# Mutating a minibinder against a VapC family toxin

The target is a type II toxin-antitoxin system VapC family toxin from Gracilinema caldarium, possibly a single domain of it.

Target sequence: MIIVLDASAGIEIGLGRENSQRYRETLEKATKIITSDLYKAEVTNVLWKYVKEKLLNKDEALQRLQYCLNLIDEFIDIADNNYESLIESIR

Starting minibinder, 63 residues: MNVRLEFEAKEIIEKASEEAKELLEKLKNSKSEEEAIKLAIMLQELLKEEFGPGVASLIIIED

In silico complex, binder last:
């Protein structure tokens, strides 16, 4: 069973929000957890915004970032020509 | 391939655009794991464009 996880779900888990436990239980069933190579930037941006808003300090944000990144087994590079070919096949 | 949407994506897919629903069908009909993973990522990006970046999405792909 392969799971493709997005940044919003990763943040929910990484920040320990209300749905965090249910999301983690689902991820535990996976053989591999995969996401886009954009995930790192998206999660970083959210946590950096929290630091700027003083909702987290820098050390807390780095710990949460590491946890969010550790959820993922593989990052897929979407910027290559295969992505455009798949879009054309959908048309 | 057997494909399931979970979290918020599961709830919003019925309200999604025809483009999103067509992408889900192509994902279900994909012939390789690599193709399915890329289509899943594309679907997640499209749902974020339609419903906002706060939509938590998990897509399960099984043989």
């Amino acid at each position: 069973m392969i799971i493709v996880l997005d940044a919003s779900a990763g943040i929910e888990i990484g920040l320990g929000r209300e749905n965090s436990q249910r999301y983690r239980e689902t991820l535990e069933k996976a053989t591999k957890i995969i996401t886009s190579d954009l995930y790192k930037a998206e999660v970083t941006n959210v946590l950096w915004k929290y630091v700027k808003e003083k909702l987290l300090n820098k050390d807390e944000a780095l710990q949460r970032l590491q946890y969010c990144l550790n959820l993922i087994d593989e990052f897929i590079d979407i910027a290559d020509n295969n992505y455009e070919s798949l879009i054309e096949s959908i048309r | 391939m057997n494909v399931r949407l979970e979290f918020e994506a599961k709830e919003i897919i019925e309200k999604a655009s025809e483009e999103a629903k067509e992408l889900l069908e192509k994902l279900k009909n994909s012939k390789s794991e690599e193709e399915a993973i890329k289509l899943a990522i594309m679907l997640q990006e499209l749902l974020k464009e339609e419903f906002g970046p706060g939509v938590a999405s998990l897509i399960i792909i099984e043989d």

The binder's second strand pairs with the target's N-terminal strand through backbone hydrogen bonds to target Ile2 and Val4, and the preceding binder loop meets target Asp6, Ser8 and Ala9. The binder's third helix covers a largely hydrophobic surface that includes target Ile34, Ile76, Tyr83 and Leu86, while its first helix reaches target Tyr23.

All structures here are predictions, and every change in binding is a model's estimate from them, not a measurement. Mutations always refer to the binder, and each design is built on and compared with the best design so far.

## The paired strand and the third helix

Design 1, p.Ser57Thr + p.Leu58Met, is predicted to boost binding. In the binder's loop, Thr57 keeps the backbone hydrogen bonds that serine makes with target Asp6. Next to it on the strand, Met58 still rests against target Ile3 and Leu5 but trades target Thr26 and Leu27 for Tyr23. Threonine favors an extended backbone and methionine adapts to uneven surfaces, so either could help. Both are carried forward.

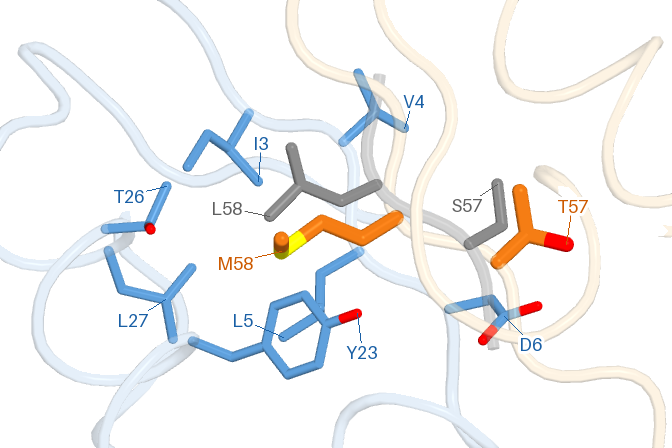
The p.Ser57Thr + p.Leu58Met site, with old side chains in gray, new ones in orange, and target residues including Ile3, Leu5, Asp6 and Tyr23 in blue. Throughout, dashed lines are the polar contacts of just the one model drawn; the text goes by what most predictions agree on, which may be fewer bonds.

Design 2 introduces p.Glu45Met, and predicted affinity rises. Binder Glu45, on the third helix, sits near the like charge of target Glu42, whereas methionine lies against target Ile78 and Ile87. The gain plausibly comes from replacing repulsion with hydrophobic packing. Binder Thr57 also gains a side-chain hydrogen bond to target Asp6. This becomes the best design so far.

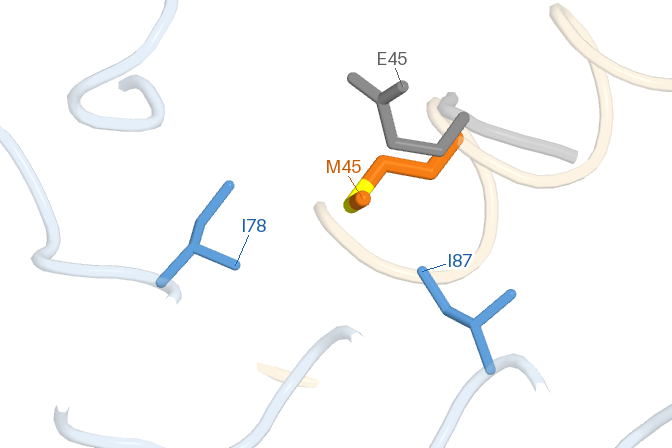
The p.Glu45Met mutation beside target Ile78 and Ile87.

Design 3, p.Glu33Phe + p.Ile61Phe, is a poorer predicted binder. On the third helix, binder Phe33 touches target Ile2 just as glutamate does. On the strand, binder Phe61 keeps the backbone bond to target Ile2 and adds packing against Ile2 and Val4. These local contacts do not explain the decline, and neither ring is kept.

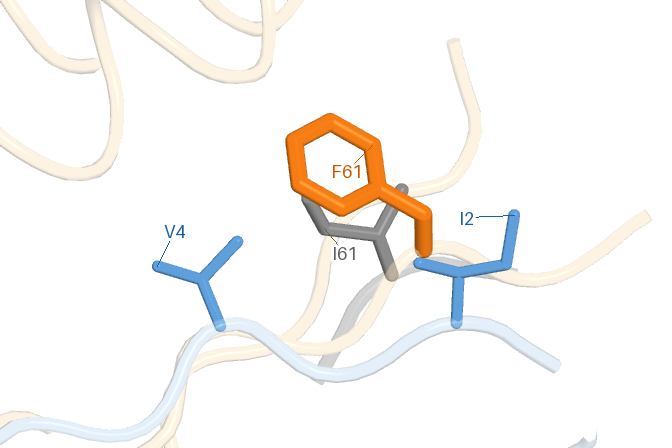
The p.Ile61Phe mutation with target Ile2 and Val4.

For design 4, p.Glu33Asp + p.Met45Ala + p.Thr57Glu, the predicted effect is negative. Binder Asp33 still meets target Ile2, but Ala45 no longer reaches target Ile78 and Ile87. Binder Glu57 gives up the side-chain bond to target Asp6 and bonds to target Ser8 and Tyr23 instead. Lost packing and a new negative charge near target Asp6 are both possible causes. The set is dropped.

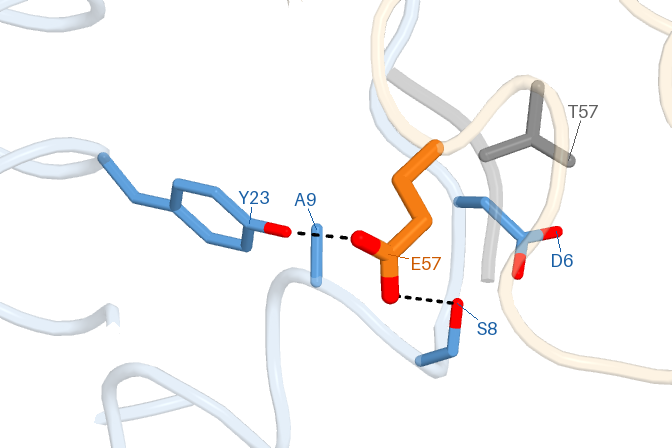
The p.Thr57Glu mutation among target Asp6, Ser8, Ala9 and Tyr23.

Design 5 combines p.Lys38Leu + p.Ile61Asp, and predicted affinity falls sharply. On the third helix, binder Leu38 retains lysine's contact with target Leu86 but not Tyr83. Binder Asp61 loses the backbone bond to target Ile2 and touches target Met1, and the binder shifts on the target. Aspartate is a poor strand former and may loosen the pairing, though its effect is not isolated. Both are discarded.

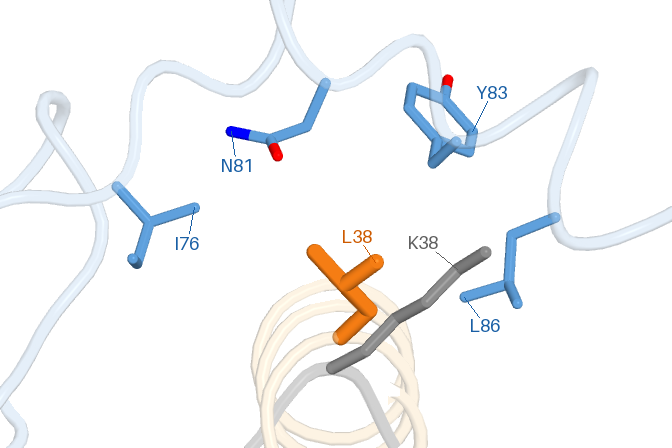
The p.Lys38Leu mutation near target Ile76, Asn81, Tyr83 and Leu86.

## The first helix, the loop and the strand

Design 6, p.Phe7Lys + p.Ala56Ile, is predicted to diminish binding. Binder Phe7, on the first helix, nestles among target Ala9, Glu12, Ile13 and Tyr23, while lysine only grazes Tyr23. In the loop, binder Ala56 fits against target Ser8 and Ala9, but isoleucine merely brushes target Asp6. Both positions lose packing, so either may be responsible, and neither mutation stays.

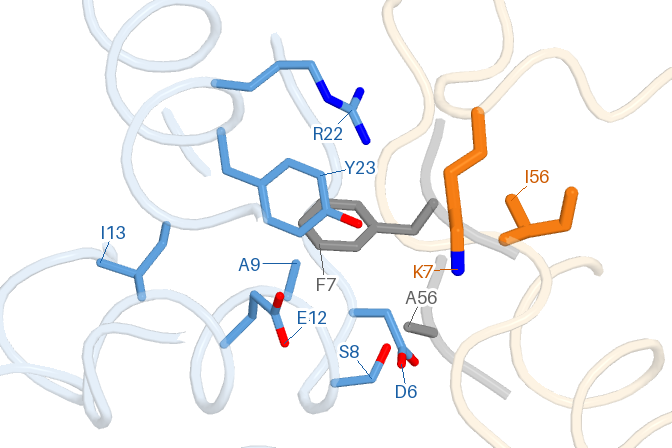
The p.Phe7Lys + p.Ala56Ile pair with target residues including Asp6, Ser8, Ala9, Ile13 and Tyr23.

With p.Glu62Leu alone in design 7, predicted affinity falls. Binder Glu62, at the end of the strand, lies against target Met1. Leucine instead forms a backbone bond with target Ile2 and contacts Val4, while binder Phe7 moves from target Ala9 and Glu12 toward Arg22 and Thr26. The hydrophobic side chain may pull the strand into an alignment that suits the wider interface less well. Glutamate stays.

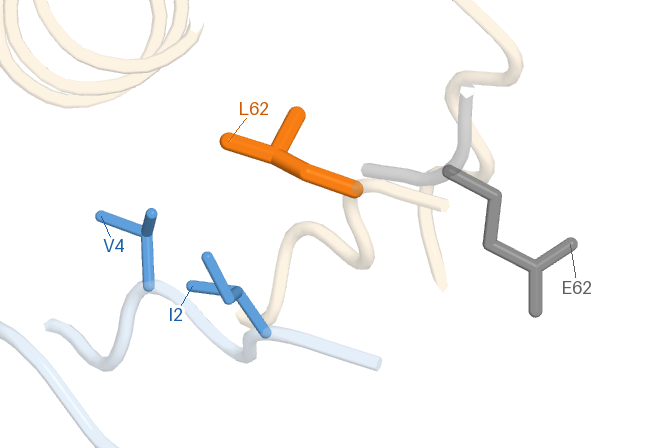
The p.Glu62Leu mutation by target Ile2 and Val4, with the old binder laid onto the new pose.

Design 8, p.Val55Leu, leaves predicted binding essentially unchanged. Either side chain at this loop position only skims target Asp6 and Ser8, which probably explains the tolerance. The side-chain bond from binder Thr57 to target Asp6 disappears without evident cost. The best design so far is unchanged.

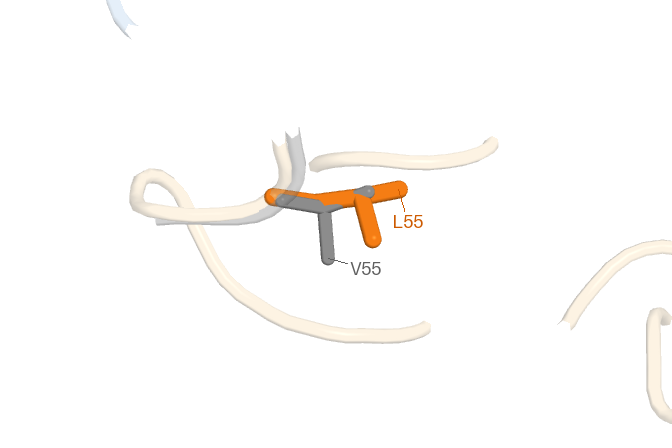
The p.Val55Leu mutation, with no target residue near enough to draw.

Design 9, p.Glu19Leu + p.Glu49Ser + p.Ile59Phe, is a much poorer predicted binder. On the second helix, binder Leu19 largely loses glutamate's contact with target Ile90. On the third, Ser49 gives up a salt bridge to target Arg91. Binder Phe59 preserves the strand's backbone bond to target Val4 without adding packing. The missing charge pair or the ring's bulk could each contribute. None is retained.

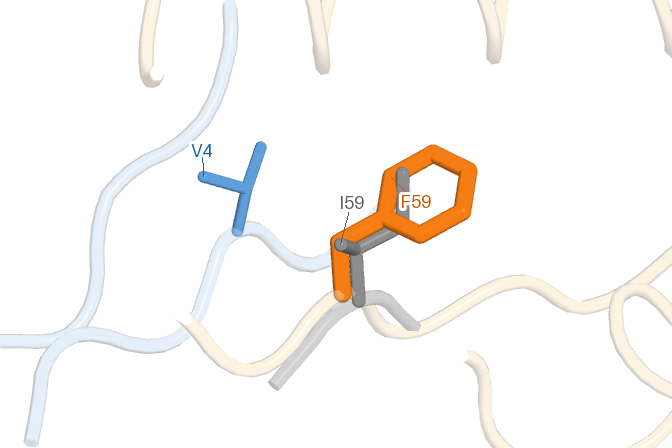
The p.Ile59Phe mutation opposite target Val4.

In design 10, p.Phe7Val has a negative predicted effect. Valine keeps only a glancing contact with target Tyr23, losing the ring's packing against target Ala9, Glu12 and Ile13 as well as the backbone hydrogen bond to Tyr23. This single mutation suggests that hydrophobicity alone is insufficient here and that phenylalanine's reach and shape matter. Binder Phe7 remains.

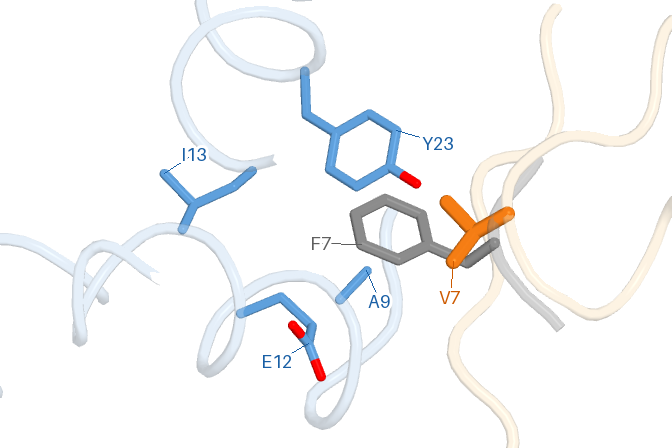
The p.Phe7Val mutation facing target Ala9, Glu12, Ile13 and Tyr23.

Design 11 carries p.Phe7Tyr + p.Glu19Ile + p.Leu46Val and is predicted to diminish binding. Binder Tyr7 stays against target Tyr23 but leaves Ala9, Glu12 and Ile13, hydrogen bonding to target Thr26 and the Arg22 backbone. Binder Ile19 moves from target Ile90 to Arg91, and Val46 exchanges a faint contact with target Arg91 for packing against Ile87. The hydroxyl may redirect the ring, but the mutations cannot be judged separately. All are set aside.

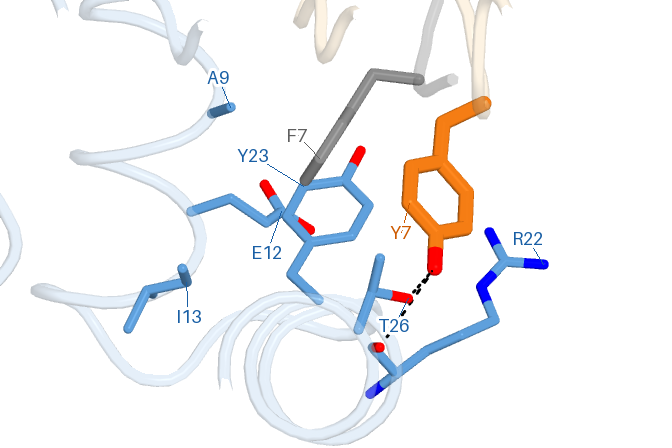
The p.Phe7Tyr mutation with target residues including Ala9, Ile13, Arg22, Tyr23 and Thr26.

## Around target Arg22, Tyr23 and Ile34

Design 12 carries p.Glu6Asn + p.Ile37Val + p.Val55Leu and is a better predicted binder. Just before the first helix, binder Asn6 keeps glutamate's hydrogen bond to target Tyr23 without its packing. On the third helix, Val37 holds target Ile34 and swaps Ile2 for Val4, while binder Leu55 stays peripheral.

Elsewhere, binder Glu8 gains a salt bridge to target Arg22 and a hydrogen bond to Tyr23, and binder Lys48 pairs with target Glu42. Binder Phe7 leaves target Ala9, Glu12 and Ile13. The new polar contacts may outweigh that loss, though no single mutation can be credited. All three are carried forward.

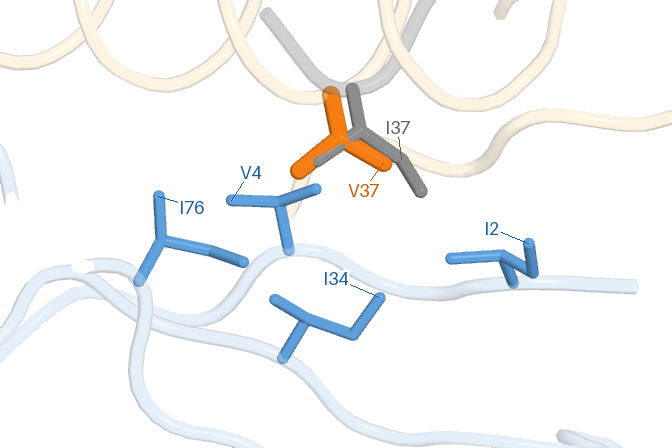
The p.Ile37Val mutation among target Ile2, Val4, Ile34 and Ile76.

For design 13, p.Glu8Leu + p.Ala56Val + p.Ile61Asn, the predicted effect is strongly negative. Binder Leu8 loses glutamate's hold on target Arg22 and Tyr23, Val56 withdraws from target Ser8 and Ala9, and Asn61 loses the backbone bond to target Ile2. Backbone pairing between binder Thr57 and target Asp6 also breaks. Disruption across helix, loop and strand probably accounts for the size of the drop. The set is rejected.

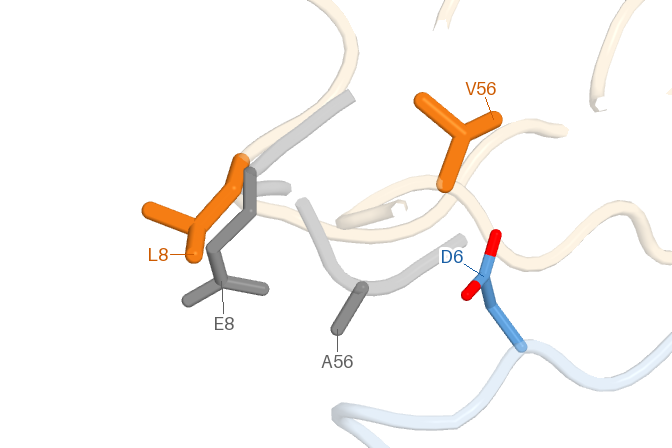
The p.Glu8Leu + p.Ala56Val pair and target Asp6, with the old binder superimposed on the new pose.

Design 14, p.Arg4Glu + p.Val37Ile, has a roughly neutral predicted effect. Binder Arg4, on the first strand, scarcely reaches target Met1, and glutamate makes no lasting contact. Binder Ile37 keeps target Ile34 and exchanges Val4 for Ile76. This hydrophobic patch appears to accept either branched side chain. Design 12 remains the best design so far.

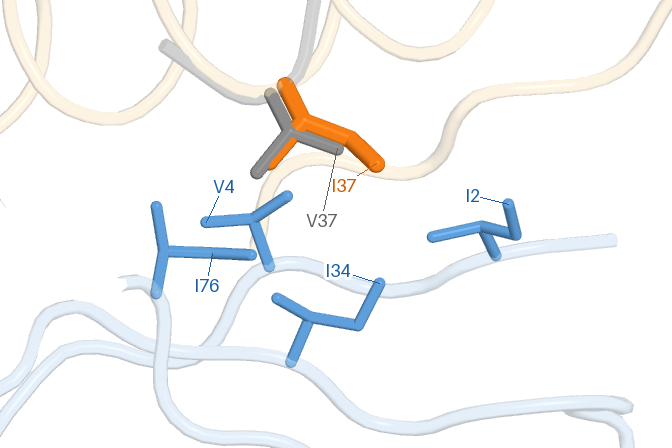
The p.Val37Ile mutation with target Ile2, Val4, Ile34 and Ile76.

Design 15 brings p.Asn6Leu + p.Glu8Gln + p.Glu62Val, and predicted affinity falls steeply. Binder Leu6 loses the hydrogen bond to target Tyr23, and Gln8 loses its contacts with target Arg22 and Tyr23. Binder Val62 still touches target Met1. Leucine's side chain cannot hydrogen bond and glutamine cannot form a salt bridge, so the missing polar network is a likely cause. None is kept.

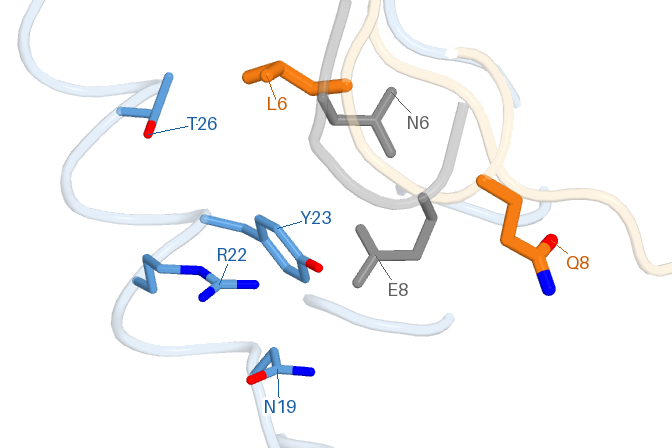
The p.Asn6Leu + p.Glu8Gln pair near target Asn19, Arg22, Tyr23 and Thr26.

## The helix lysines, the loop and the strand tip

Design 16, p.Lys38Leu + p.Ala56Tyr, is predicted to diminish binding greatly. Binder Lys38 hydrogen bonds to target Asn81 and lies along Tyr83, whereas leucine contacts only target Leu86. Binder Tyr56 keeps alanine's contacts with target Ser8, Ala9 and Tyr23, reaches Glu12 and bonds to Asn19. The lost lysine interactions or strain from a large ring in the loop may outweigh these additions. Both are dropped.

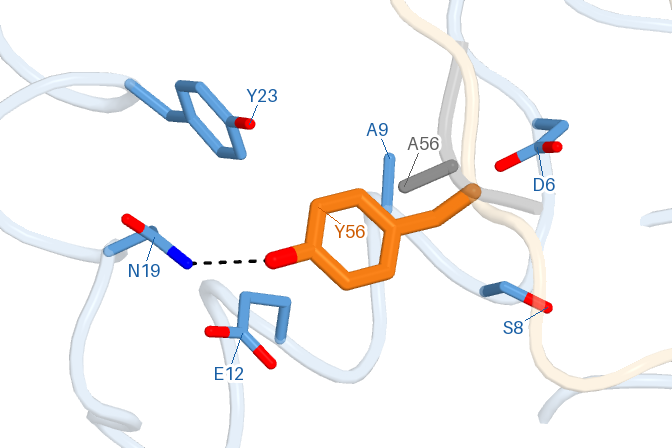
The p.Ala56Tyr mutation with target residues including Ser8, Ala9, Glu12, Asn19 and Tyr23.

Design 17, p.Lys48Arg + p.Thr57Ala, is a far poorer predicted binder. On the third helix, binder Arg48 keeps the salt bridge to target Glu42 and adds another to Asp6. Binder Ala57 retains the backbone bonds to target Asp6 but lacks threonine's hydroxyl bond. That bond also vanishes in design 8 without a penalty, so the contacts do not fully explain this result. Neither mutation is adopted.

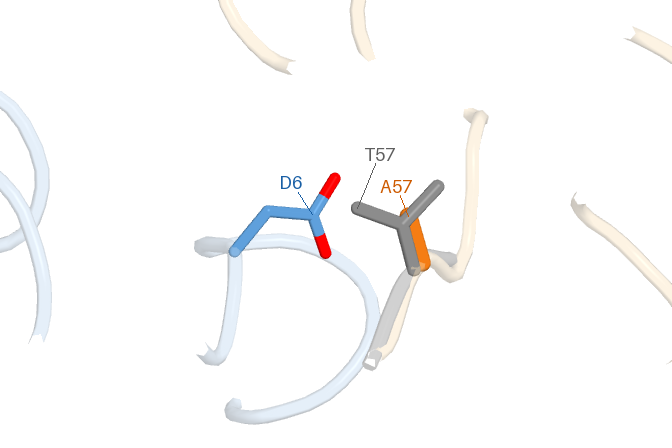
The p.Thr57Ala mutation beside target Asp6.

Design 18 repeats p.Glu62Leu on the newer background, and the predicted effect is again negative. Leucine replaces glutamate's contact with target Met1 by packing and backbone bonding with target Ile2. Meanwhile binder Pro53 loses its backbone bond to target Ser8, and Ala56 leaves target Ser8 and Ala9. As in design 7, a local gain seems to cost contacts farther away. Glutamate is retained.

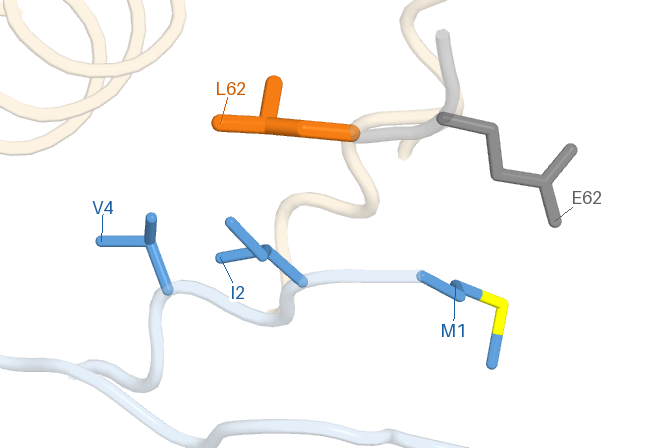
The p.Glu62Leu mutation with target Met1, Ile2 and Val4.

## The whole interface

The overall best is design 12, a far better predicted binder than the start, with a confidently modelled interface. It carries p.Glu6Asn + p.Ile37Val + p.Glu45Met + p.Val55Leu + p.Ser57Thr + p.Leu58Met.

Final sequence: MNVRLNFEAKEIIEKASEEAKELLEKLKNSKSEEEAVKLAIMLQMLLKEEFGPGLATMIIIED

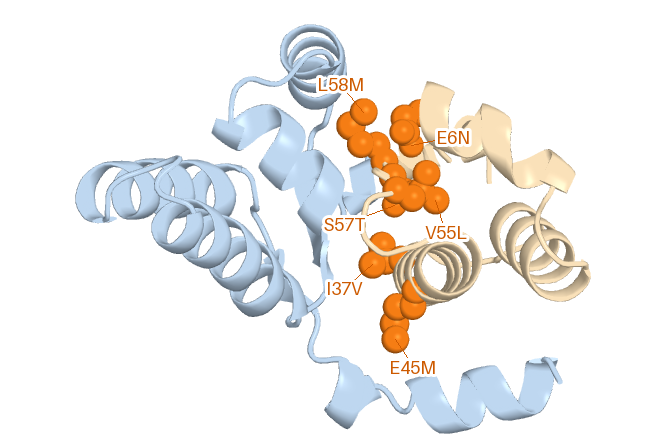
The final complex, with the target in pale blue, the binder in pale orange and side chains that differ from the start as orange spheres.

The predictions favor a binder that extends the target's sheet. Binder Thr57, Ile59 and Ile61, all beta-branched, pair their backbones with target Asp6, Val4 and Ile2, while binder Met58 and Ile60 supply hydrophobic packing. A small side chain at binder position 56 fits against target Ser8 and Ala9.

On the third helix, they favor nonpolar side chains at binder positions 37, 40, 41 and 42, flanked by Lys38 bonding to target Asn81 and Lys48 pairing with target Glu42. Methionine is preferred to glutamate at binder position 45. Its packing is not among the final contacts, so removing the like charge may be its lasting benefit. Near target Arg22 and Tyr23, they favor a hydrogen-bonding residue at binder position 6 and an acid at position 8. Binder position 55 accepts valine or leucine.

Single mutations argue against valine at binder position 7 and leucine at 62. With less certainty, because the mutations come in groups, the predictions also disfavor leucine at binder position 38, larger residues at 56, alanine or glutamate at 57, aromatic rings at 59 or 61, and short polar residues at 61. Extra local contacts often accompany weaker predicted binding, so each mutation is best judged by its effect on the whole interface.